Student: The target is the chaperone NapD from Alphaproteobacteria: MNVCGCLVHAAPDRVDGCAEDMLAMDGVEIHGRSDEGRFVVVVEDTPSLRASETIMALHQIPGVLSVTLTYHHFEDLTDTPAQAPLSSPTQSGAQTHDHL

The starting binder is an antibody Fv: VH: EVQLLESGGGLVQPGGSLRLSCAASGFTFSDYDMSWVRQAPGKGLEWVSSIKAGTGFAYYADSVKGRFTISRDNSKNTLYLQMNSLRAEDTAVYYCARFSSSPGSPVKYMDVWGQGTTVTVSS VL: QAVLTQPASLSASPGASASLTCTLRSGLNVDNNRIYWYQQKPGSPPQYLLRYYSDSSKQQGSGVPSRFSGSKDASANAGILLISGLQSEDEADYYCMIRRFGKYVFGGGTKLTVL

This is the structural model for those sequences.
């Protein structure tokens, strides 16, 4: 199963609209957002669409200015790493998860 | 009038199989995504499975994946749930539910529910 | 840890308000999720009440009185269903729900007693 991290930037007047449109897509989760309309999203394969196809569809959402792929290949290990949350890069280990 | 009527519930032994049906009327069945939601006695709601209109792609809760198969027959306006390898924890009332369909909104919610059919898995 | 946590029961008087919470587990953020609410009366199937993402992105179910409303408490990581002007017919079980990757997850439900 493919899992991708993306940074999505929305136009200021479309931030909530873009969020709703993304959440209507089966393979998309929002993991963070800023006041400036930037979203950290995770995209996974679905029964109907590969993650790559879903990422292409993100570009077509009205008000999306850019989509930047940030995490792509770690899913290709396929042994599904312990699925550490993407929300905090390194310091989630402050809860003593020893580097993961 | 829009109606959903479930059937096929009953008593079955662990490891057994059962097929639920949901007869739809009063709307164009083939245009609507459909779902099964269950409720164990005295417990809360648990989403079981959904199937999309058109493509027929299916989604499953982890608790039933590999054991249950959702399907639909648009020519008969009927939704099905094939349940295999049944366990005691599958004992529940099973509701058939229709997702809303609005051309101006891609966001869907379960807007019509049947009265449910009872499945009891007991030795 | 459950994905969505709701208190098992809540009591309030007729005419008062009830605030029902739906707390997302650690690792999920309520600000990034649309919260759906369903009502279930004894012996009946559930009924959709409303959904809430933000004040600009929300929807009330058909025929649902305006005294039902949704909101969020970001500091508690929770969705909120507010029922004002409580009536005896509001006595029911209330479920929150979210959608993640095309799958749906309900909370455990809150039994609201009006007395």
């Amino acid at each position: 199963m493919n899992v991708c991290g993306c940074l999505v930037h929305a136009a200021p007047d479309r931030v909530d609209g873009c969020a709703e449109d993304m959440l209507a897509m089966d393979g998309v989760e929002i993991h963070g957002r800023s006041d400036e309309g930037r979203f950290v999203v995770v995209v996974e394969d679905t029964p109907s669409l590969r993650a790559s196809e879903t990422i292409m569809a993100l570009h077509q959402i009205p008000g999306v200015l850019s989509v930047t792929l940030t995490y792509h290949h770690f899913e290709d290990l396929t042994d599904t790493p312990a699925q550490a949350p993407l929300s905090s890069p390194t310091q989630s280990g402050a809860q003593t998860h020893d580097h993961l | 009038e829009v109606q959903l009527l479930e059937s096929g519930g009953g008593l079955v032994q662990p490891g057994g199989s059962l097929r639920l049906s949901c007869a739809a009327s009063g709307f164009t069945f083939s245009d609507y995504d459909m779902s099964w939601v269950r409720q164990a006695p005295g417990k809360g709601l648990e989403w079981v499975s959904s199937i999309k209109a058109g493509t027929g792609f299916a989604y499953y809760a982890d608790s039933v994946k590999g054991r249950f198969t959702i399907s639909r027959d648009n020519s008969k306006n009927t939704l099905y749930l094939q349940m295999n390898s049944l366990r005691a924890e599958d004992t529940a009332v099973y509701y058939c539910a229709r997702f809303s369909s609005s051309p101006g909104s891609p966001v869907k919610y379960m807007d019509v529910w049947g009265q449910g059919t009872t499945v009891t898995v007991s030795s | 840890q459950a994905v969505l946590t709701q208190p098992a029961s809540l009591s309030a008087s007729p005419g008062a308000s009830a605030s029902l919470t739906c707390t997302l587990r650690s690792g999920l953020n309520v600000d990034n999720n649309r919260i759906y609410w369903y009502q279930q009366k004894p012996g009946s199937p559930p009924q959709y009440l409303l959904r809430y993402y933000s004040d600009s992105s929300k929807q009330q179910g058909s025929g649902v009185p305006s005294r039902f409303s949704g909101s969020k408490d970001a500091s508690a990581n929770a969705g909120i269903l507010l029922i004002s002007g409580l009536q005896s017919e509001d006595e029911a079980d209330y479920y929150c729900m979210i959608r993640r990757f095309g799958k749906y997850v309900f909370g455990g439900g809150t039994k609201l007693t009006v007395l």

Where do they meet?

Tutor: All structures and binding effects here are computed predictions, not measurements. H: and L: mark the antibody's heavy and light chains, each numbered sequentially; unprefixed residues belong to NapD. The site is acidic, spanning Asp16 and Glu20 on a helix, Asp26 in a loop and Glu29 on a strand. Leu23, Val42 and Pro47 offer nonpolar surface. The light chain's binding loops, or CDRs, cover the helix and strand, while CDR-H2 reaches Asp26 and Pro47.

Student: With L:N32F/L:S57V, is binding tightened or loosened?

Tutor: Loosened, by the look of the prediction. L:Asn32 in CDR-L1 hydrogen-bonds to the His31 backbone, and L:Ser57 in CDR-L2 rests against Glu20. Neither new side chain can hydrogen-bond, which may matter, but no reliable pose emerges.

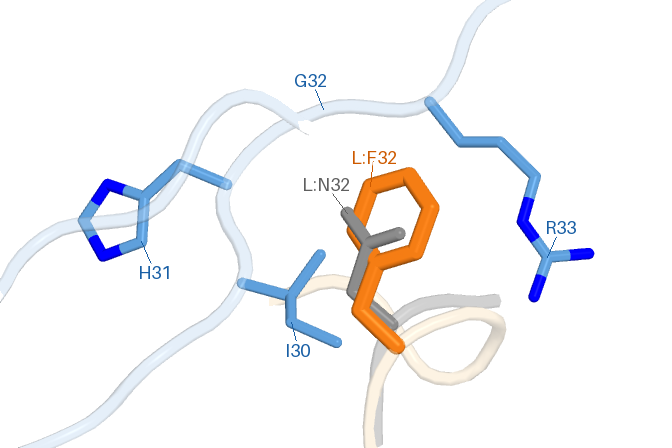
L:N32F near Ile30, His31 and Gly32, with the old side chain gray, the new one orange and target residues blue. The close-ups each come from a single predicted structure, whose polar contacts are dashed; the discussion ignores those that don't recur across predictions.

Student: Is H:T55A/H:F57Y a stronger binder than the start, or a weaker one?

Tutor: A much stronger one, as modelled, and it becomes the incumbent, the design to beat. In CDR-H2, position 55 has no lasting target contact either way, and H:Tyr57 lies against Pro47 and Ser48 just as phenylalanine does. These contacts leave the gain unexplained.

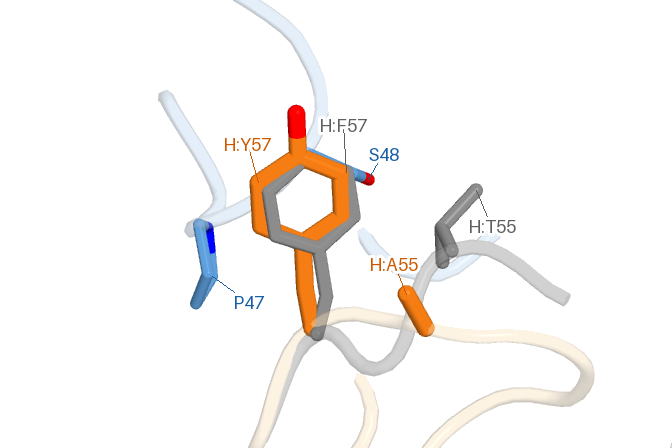
H:T55A/H:F57Y, shown with Pro47 and Ser48.

Student: Is H:Y59L/L:R99F a poorer binder than the incumbent?

Tutor: Yes, it is predicted to be far poorer, with no dependable pose. In the incumbent, H:Tyr59 hydrogen-bonds to Asp26, while L:Arg99 in CDR-L3 forms a salt bridge with it and bonds to the backbone of Leu23 and Ala24. Two nonpolar replacements probably leave that carboxylate short of partners.

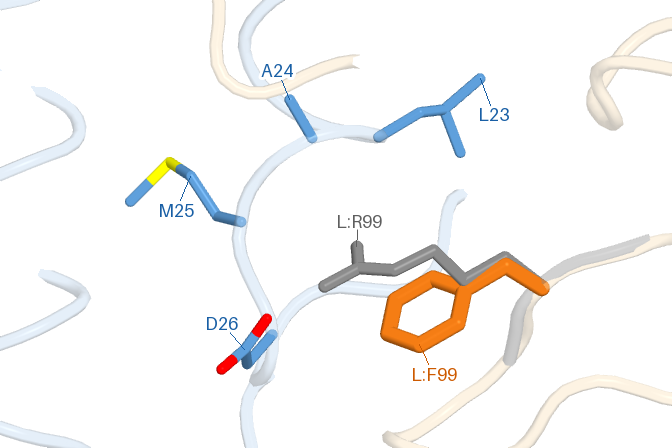
L:R99F laid onto the earlier pose, near Leu23, Ala24 and Asp26.

Student: Does L:R99S/L:R100I undermine what the incumbent does well?

Tutor: Yes, it undermines predicted binding. The short L:Ser99 loses arginine's contacts, and L:Ile100 merely touches Glu29 where L:Arg100 makes a salt bridge. The pose shifts and H:Tyr59 picks up Thr46 and Ser48, apparently too little to replace two charge pairs.

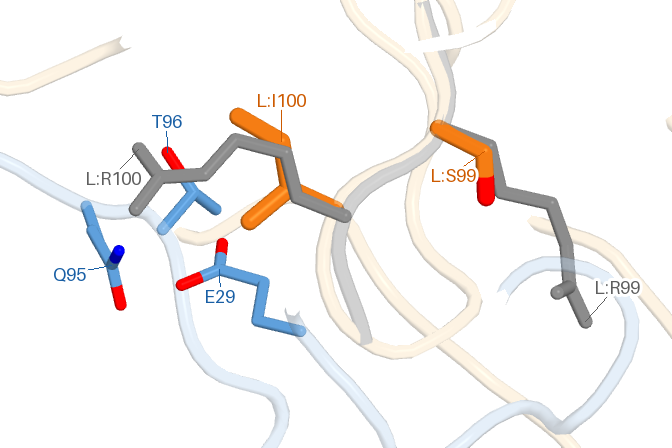
L:R99S/L:R100I with Glu29, Gln95 and Thr96, the old binder laid onto the new pose.

Student: In which direction does H:A58I/L:N32Y push binding?

Tutor: Sharply downward, in the model. Heavy position 58 only grazes Pro47 either way. L:Tyr32 spreads across Ile30 through Arg33, exchanging asparagine's backbone bond at His31 for one at Arg33. The original bond may suit this strand better, though neither edit can be blamed alone.

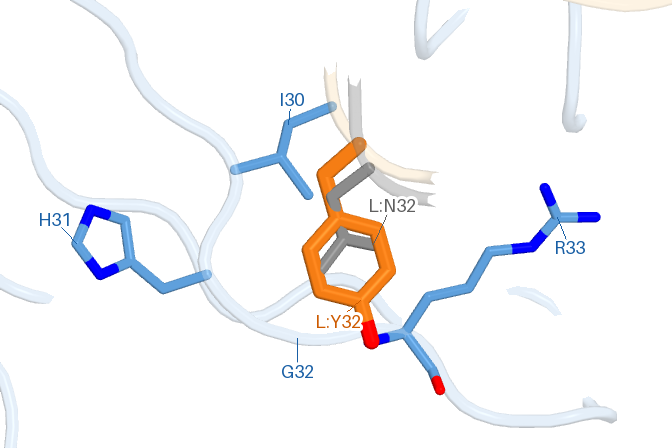
L:N32Y beside Ile30, His31, Gly32 and Arg33.

Student: Would H:K52E/L:R100Q bind less well than the incumbent?

Tutor: Yes, far less well, by prediction, and its placement is uncertain. H:Lys52 in CDR-H2 pairs with Asp26, as L:Arg100 does with Glu29. Reversing one charge and neutralizing the other likely removes attraction and adds repulsion.

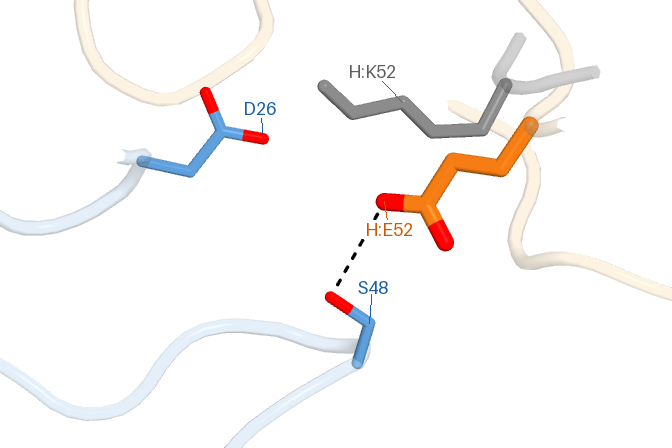
H:K52E near Asp26 and Ser48.

Student: Does L:R51K/L:R99F tighten or loosen binding?

Tutor: It loosens computed binding greatly, leaving no trustworthy pose. The framework residue L:Arg51 only brushes Glu20, and lysine keeps its charge. Suspicion therefore falls more on L:Phe99, which cannot reproduce arginine's salt bridge to Asp26.

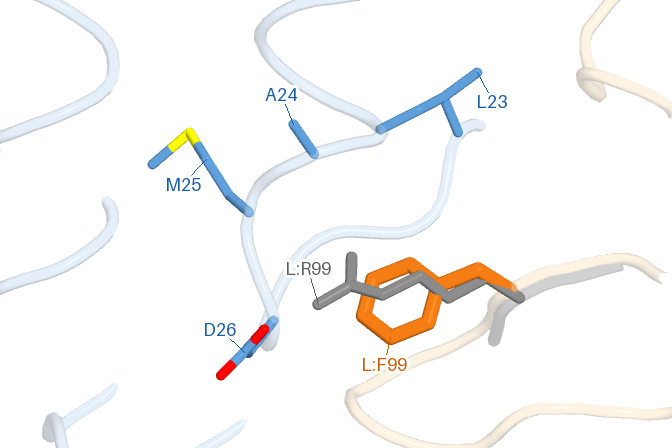
L:R99F superimposed on the earlier pose, with Leu23, Ala24 and Asp26.

Student: Which describes L:Y53N/L:S56H, stronger or weaker?

Tutor: Much weaker, the prediction says. In CDR-L2, L:Tyr53 covers Asp16, Ala19, Glu20 and Leu23 and hydrogen-bonds to Arg33, while L:Ser56 bonds to Asp16. The new contacts are unresolved, but asparagine seems too small to cover that helix face.

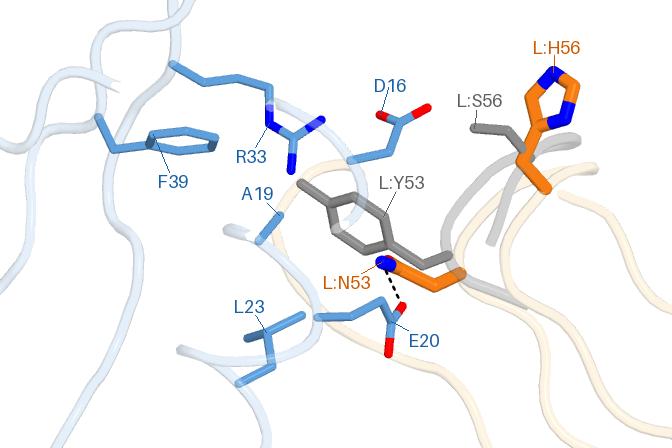
L:Y53N/L:S56H with Asp16, Ala19, Glu20, Leu23 and Arg33.

Student: Is L:S57Q/L:F101L a poorer binder?

Tutor: Yes, poorer as modelled. L:Gln57 reaches beyond Glu20 to Asp16 and Gly17. In CDR-L3, L:Phe101 lies across Gly27, Val28, Glu29, Val42 and Glu44, and leucine keeps all but Val42. The bond from L:Asn32 to His31 also disappears, so a looser fit along the strands may outweigh the added helix contact.

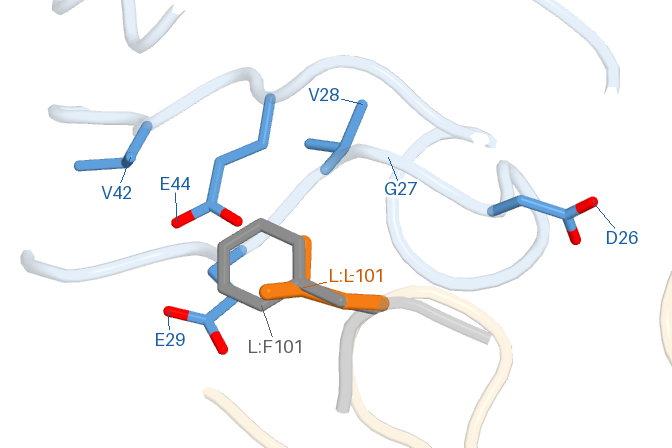
L:F101L with Gly27, Val28, Glu29, Val42 and Glu44.

Student: Does L:R34Y/L:R100T undermine the incumbent's hold?

Tutor: Yes, the expected hold is weaker. L:Arg34 in CDR-L1 forms a salt bridge and a backbone hydrogen bond with Glu20; tyrosine instead leans on Glu20 and Leu23. L:Thr100 reduces the Glu29 salt bridge to a hydrogen bond, and L:Tyr53 loses Glu20. Either edit could be responsible.

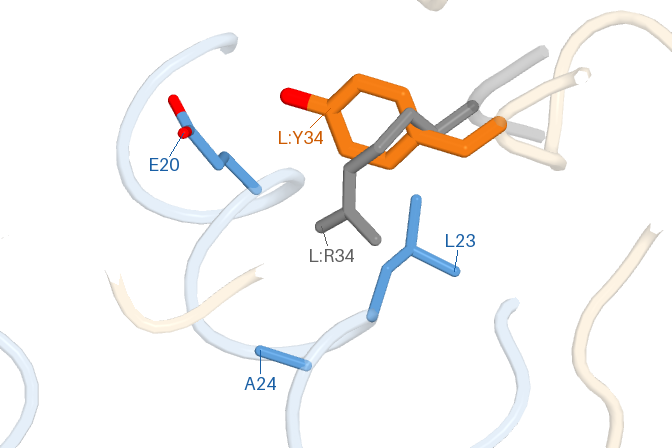
L:R34Y beside Glu20, Leu23 and Ala24.

Student: Which way does L:S57E/L:R99H move binding?

Tutor: Steeply downward, by prediction, with no settled pose. L:Glu57 puts a negative charge where serine touches Glu20, and histidine, usually neutral, is a doubtful substitute for arginine at Asp26. Both plausibly suit this acidic surface poorly.

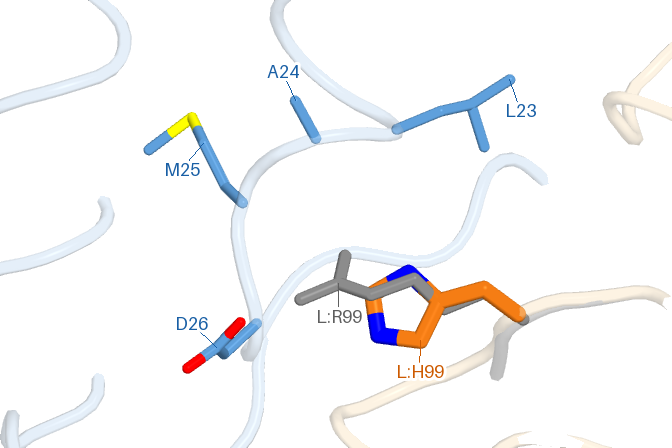
L:R99H laid onto the earlier pose, beside Leu23, Ala24 and Asp26.

Student: Would L:S56G/L:F101Y bind less well?

Tutor: Yes, far less well in the model. L:Gly56 lacks the hydroxyl that bonds to Asp16. L:Tyr101 keeps most of phenylalanine's contacts and adds a backbone hydrogen bond to Glu29, but loses Val42. Removing one hydroxyl and placing another near nonpolar surface may both be costly.

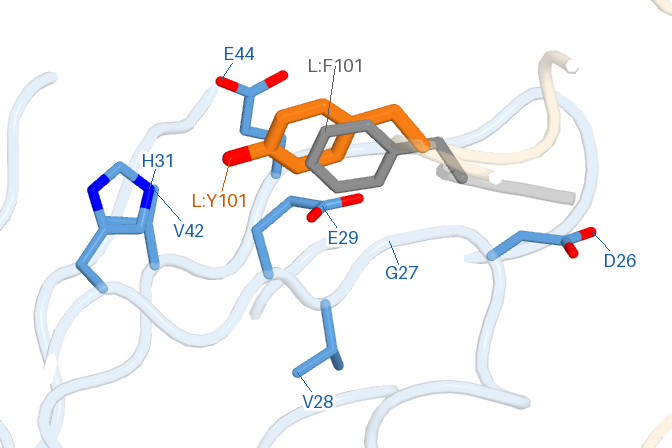
L:F101Y with Gly27, Glu29, Val42 and Glu44.

Student: With H:Y59M/H:V107K, is binding tighter or looser?

Tutor: Much looser, as computed. H:Met59 keeps Pro47 but gives up tyrosine's packing and hydrogen bond with Asp26. In CDR-H3, H:Lys107 presses on Glu20, which valine only skims, yet forms no salt bridge. The pose shifts and L:Arg99 loses its packing against Asp26, suggesting that this loop is held less well.

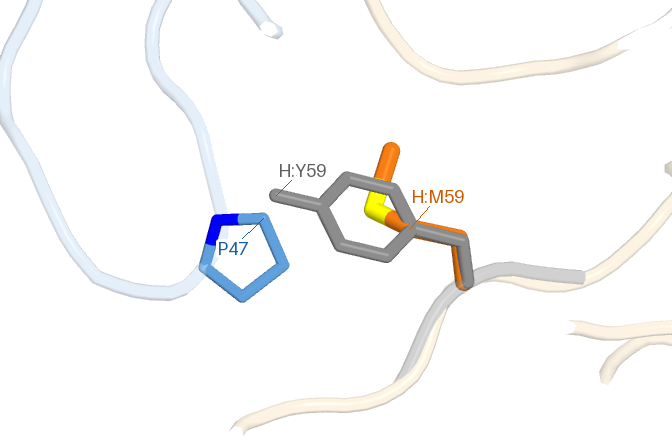
H:Y59M beside Pro47, with the old binder laid onto the new pose.

Student: Is H:K52Y/L:F101R stronger than the incumbent, or weaker?

Tutor: Far weaker, by prediction, and it cannot be placed reliably. It removes the lysine that pairs with Asp26 and the ring that reaches Val42. Even on an acidic target, positive charge apparently needs the proper location.

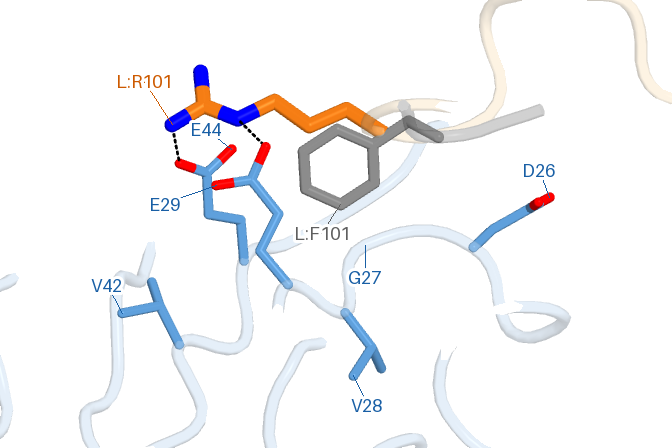
L:F101R with Gly27, Glu29, Val42 and Glu44.

Student: Does L:N32Y/L:S54Y make a poorer binder?

Tutor: Yes, a far poorer one is expected. L:Asn32 and L:Ser54 are compact hydrogen-bond partners for the His31 backbone and Asp16, respectively. Two bulky rings may crowd those spots, although there is no firm pose to confirm it.

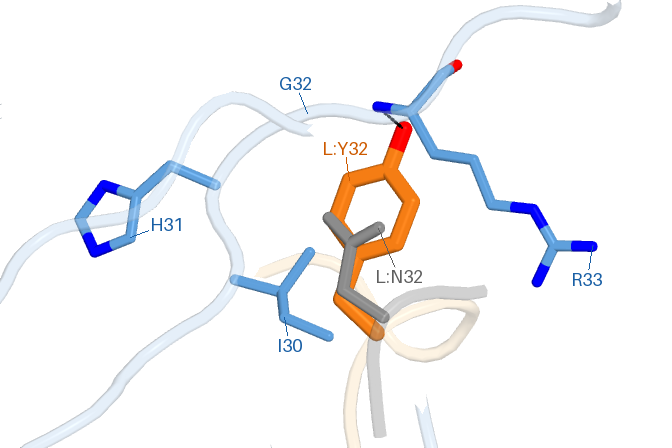
L:N32Y near Ile30, His31, Gly32 and Arg33.

Student: Does L:Y53R/L:G102F undermine the incumbent's binding?

Tutor: Yes, severely, in a prediction that yields no clear pose. Arginine replaces the ring lying along the helix. L:Gly102 in CDR-L3 bonds backbone to backbone with Asp26, a close approach that phenylalanine could obstruct.

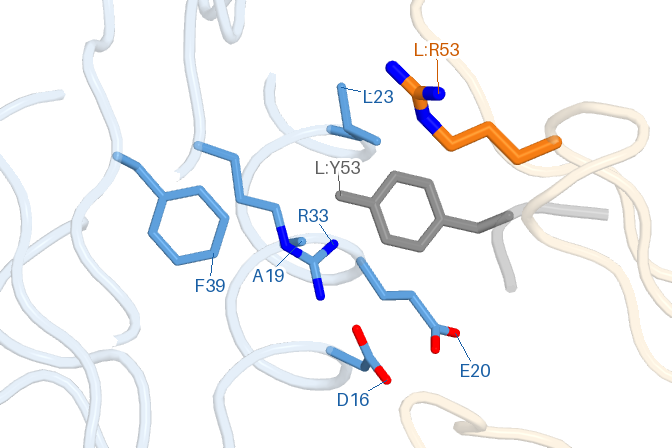
L:Y53R with Asp16, Ala19, Glu20, Leu23 and Arg33.

Student: In which direction does H:Y57A/L:R99K push binding?

Tutor: Upward, as modelled, making this the new incumbent. H:Ala57 still meets Pro47 and Ser48, so a ring seems unnecessary there. L:Lys99 loses the Leu23 backbone bond but keeps the Ala24 bond and the Asp26 salt bridge. H:Tyr59 gains Thr46 and Ser48, and L:Arg100 settles against Glu29. That closer fit among neighbors may explain the pair's advantage.

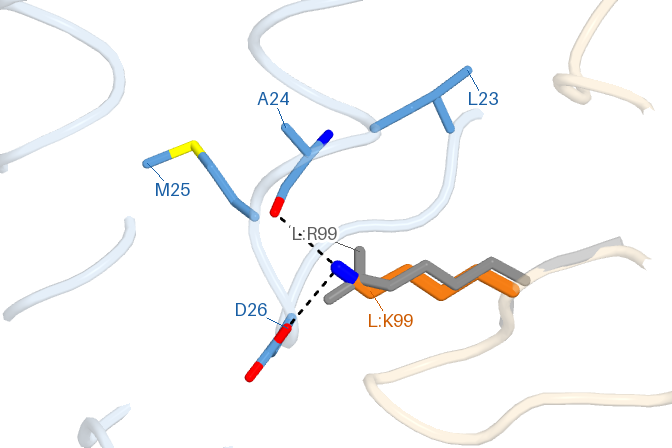
L:R99K beside Leu23, Ala24 and Asp26.

Student: Would adding L:N33G/L:R34I make it bind less well?

Tutor: No, it is predicted to bind better, and both edits stay. Light position 33 only grazes Leu23 before and after. L:Ile34 keeps arginine's contact with Leu23 but gives up its bonds to Glu20. L:Tyr53 and L:Ser57 also stop packing against Glu20, while H:Val107 takes it up and L:Asn32 closes on His31. A branched nonpolar side chain plausibly suits Leu23, though glycine may also help the loop adjust.

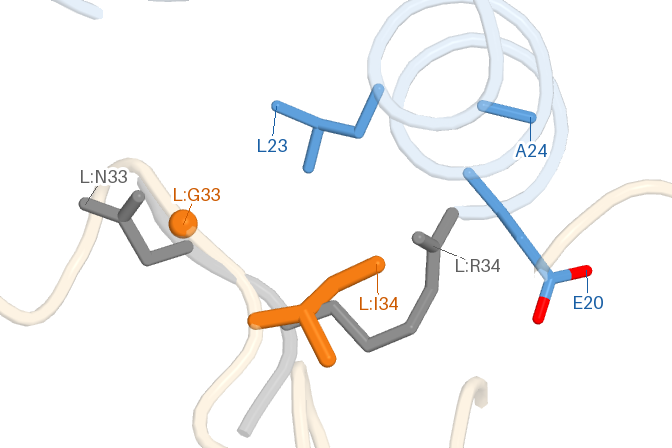
L:N33G/L:R34I near Glu20, Leu23 and Ala24.

Student: Which design ranks highest overall?

Tutor: The one carrying H:T55A/H:F57A/L:N33G/L:R34I/L:R99K relative to the start. It is predicted to bind far better than the start, with a confidently modelled interface: VH: EVQLLESGGGLVQPGGSLRLSCAASGFTFSDYDMSWVRQAPGKGLEWVSSIKAGAGAAYYADSVKGRFTISRDNSKNTLYLQMNSLRAEDTAVYYCARFSSSPGSPVKYMDVWGQGTTVTVSS VL: QAVLTQPASLSASPGASASLTCTLRSGLNVDNGIIYWYQQKPGSPPQYLLRYYSDSSKQQGSGVPSRFSGSKDASANAGILLISGLQSEDEADYYCMIKRFGKYVFGGGTKLTVL

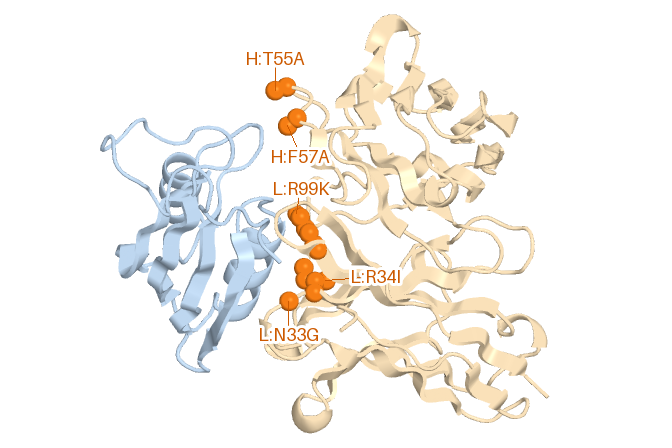
The final complex, with NapD pale blue, the binder pale orange and side chains that differ from the start as orange spheres.

Student: What does NapD want from a binder?

Tutor: The predictions favor well-placed partners for its acids. Asp26 is central, held by the positive H:Lys52 and L:Lys99, a hydrogen bond from H:Tyr59 and the backbone of L:Gly102. Glu29 pairs with L:Arg100, and Asp16 takes small hydroxyl side chains at L:Ser54 and L:Ser56. In the final model, Glu20 has a salt bridge with L:Arg51 and a hydrogen bond with L:Ser57.

Around those charges, they favor close fit: aromatic L:Tyr53 along the helix, L:Phe101 reaching Val42, nonpolar L:Ile34 on Leu23 and compact, polar L:Asn32 at the His31 backbone. Little H:Ala57 suffices at Pro47.

Because the edits come in pairs, each preference is an inference. Still, the predictions argue against removing positive charge at H:Lys52, L:Lys99 or L:Arg100, adding acids beside the target's acids, putting rings in place of L:Asn32, L:Ser54 or L:Gly102, and replacing H:Tyr59, L:Tyr53 or L:Phe101.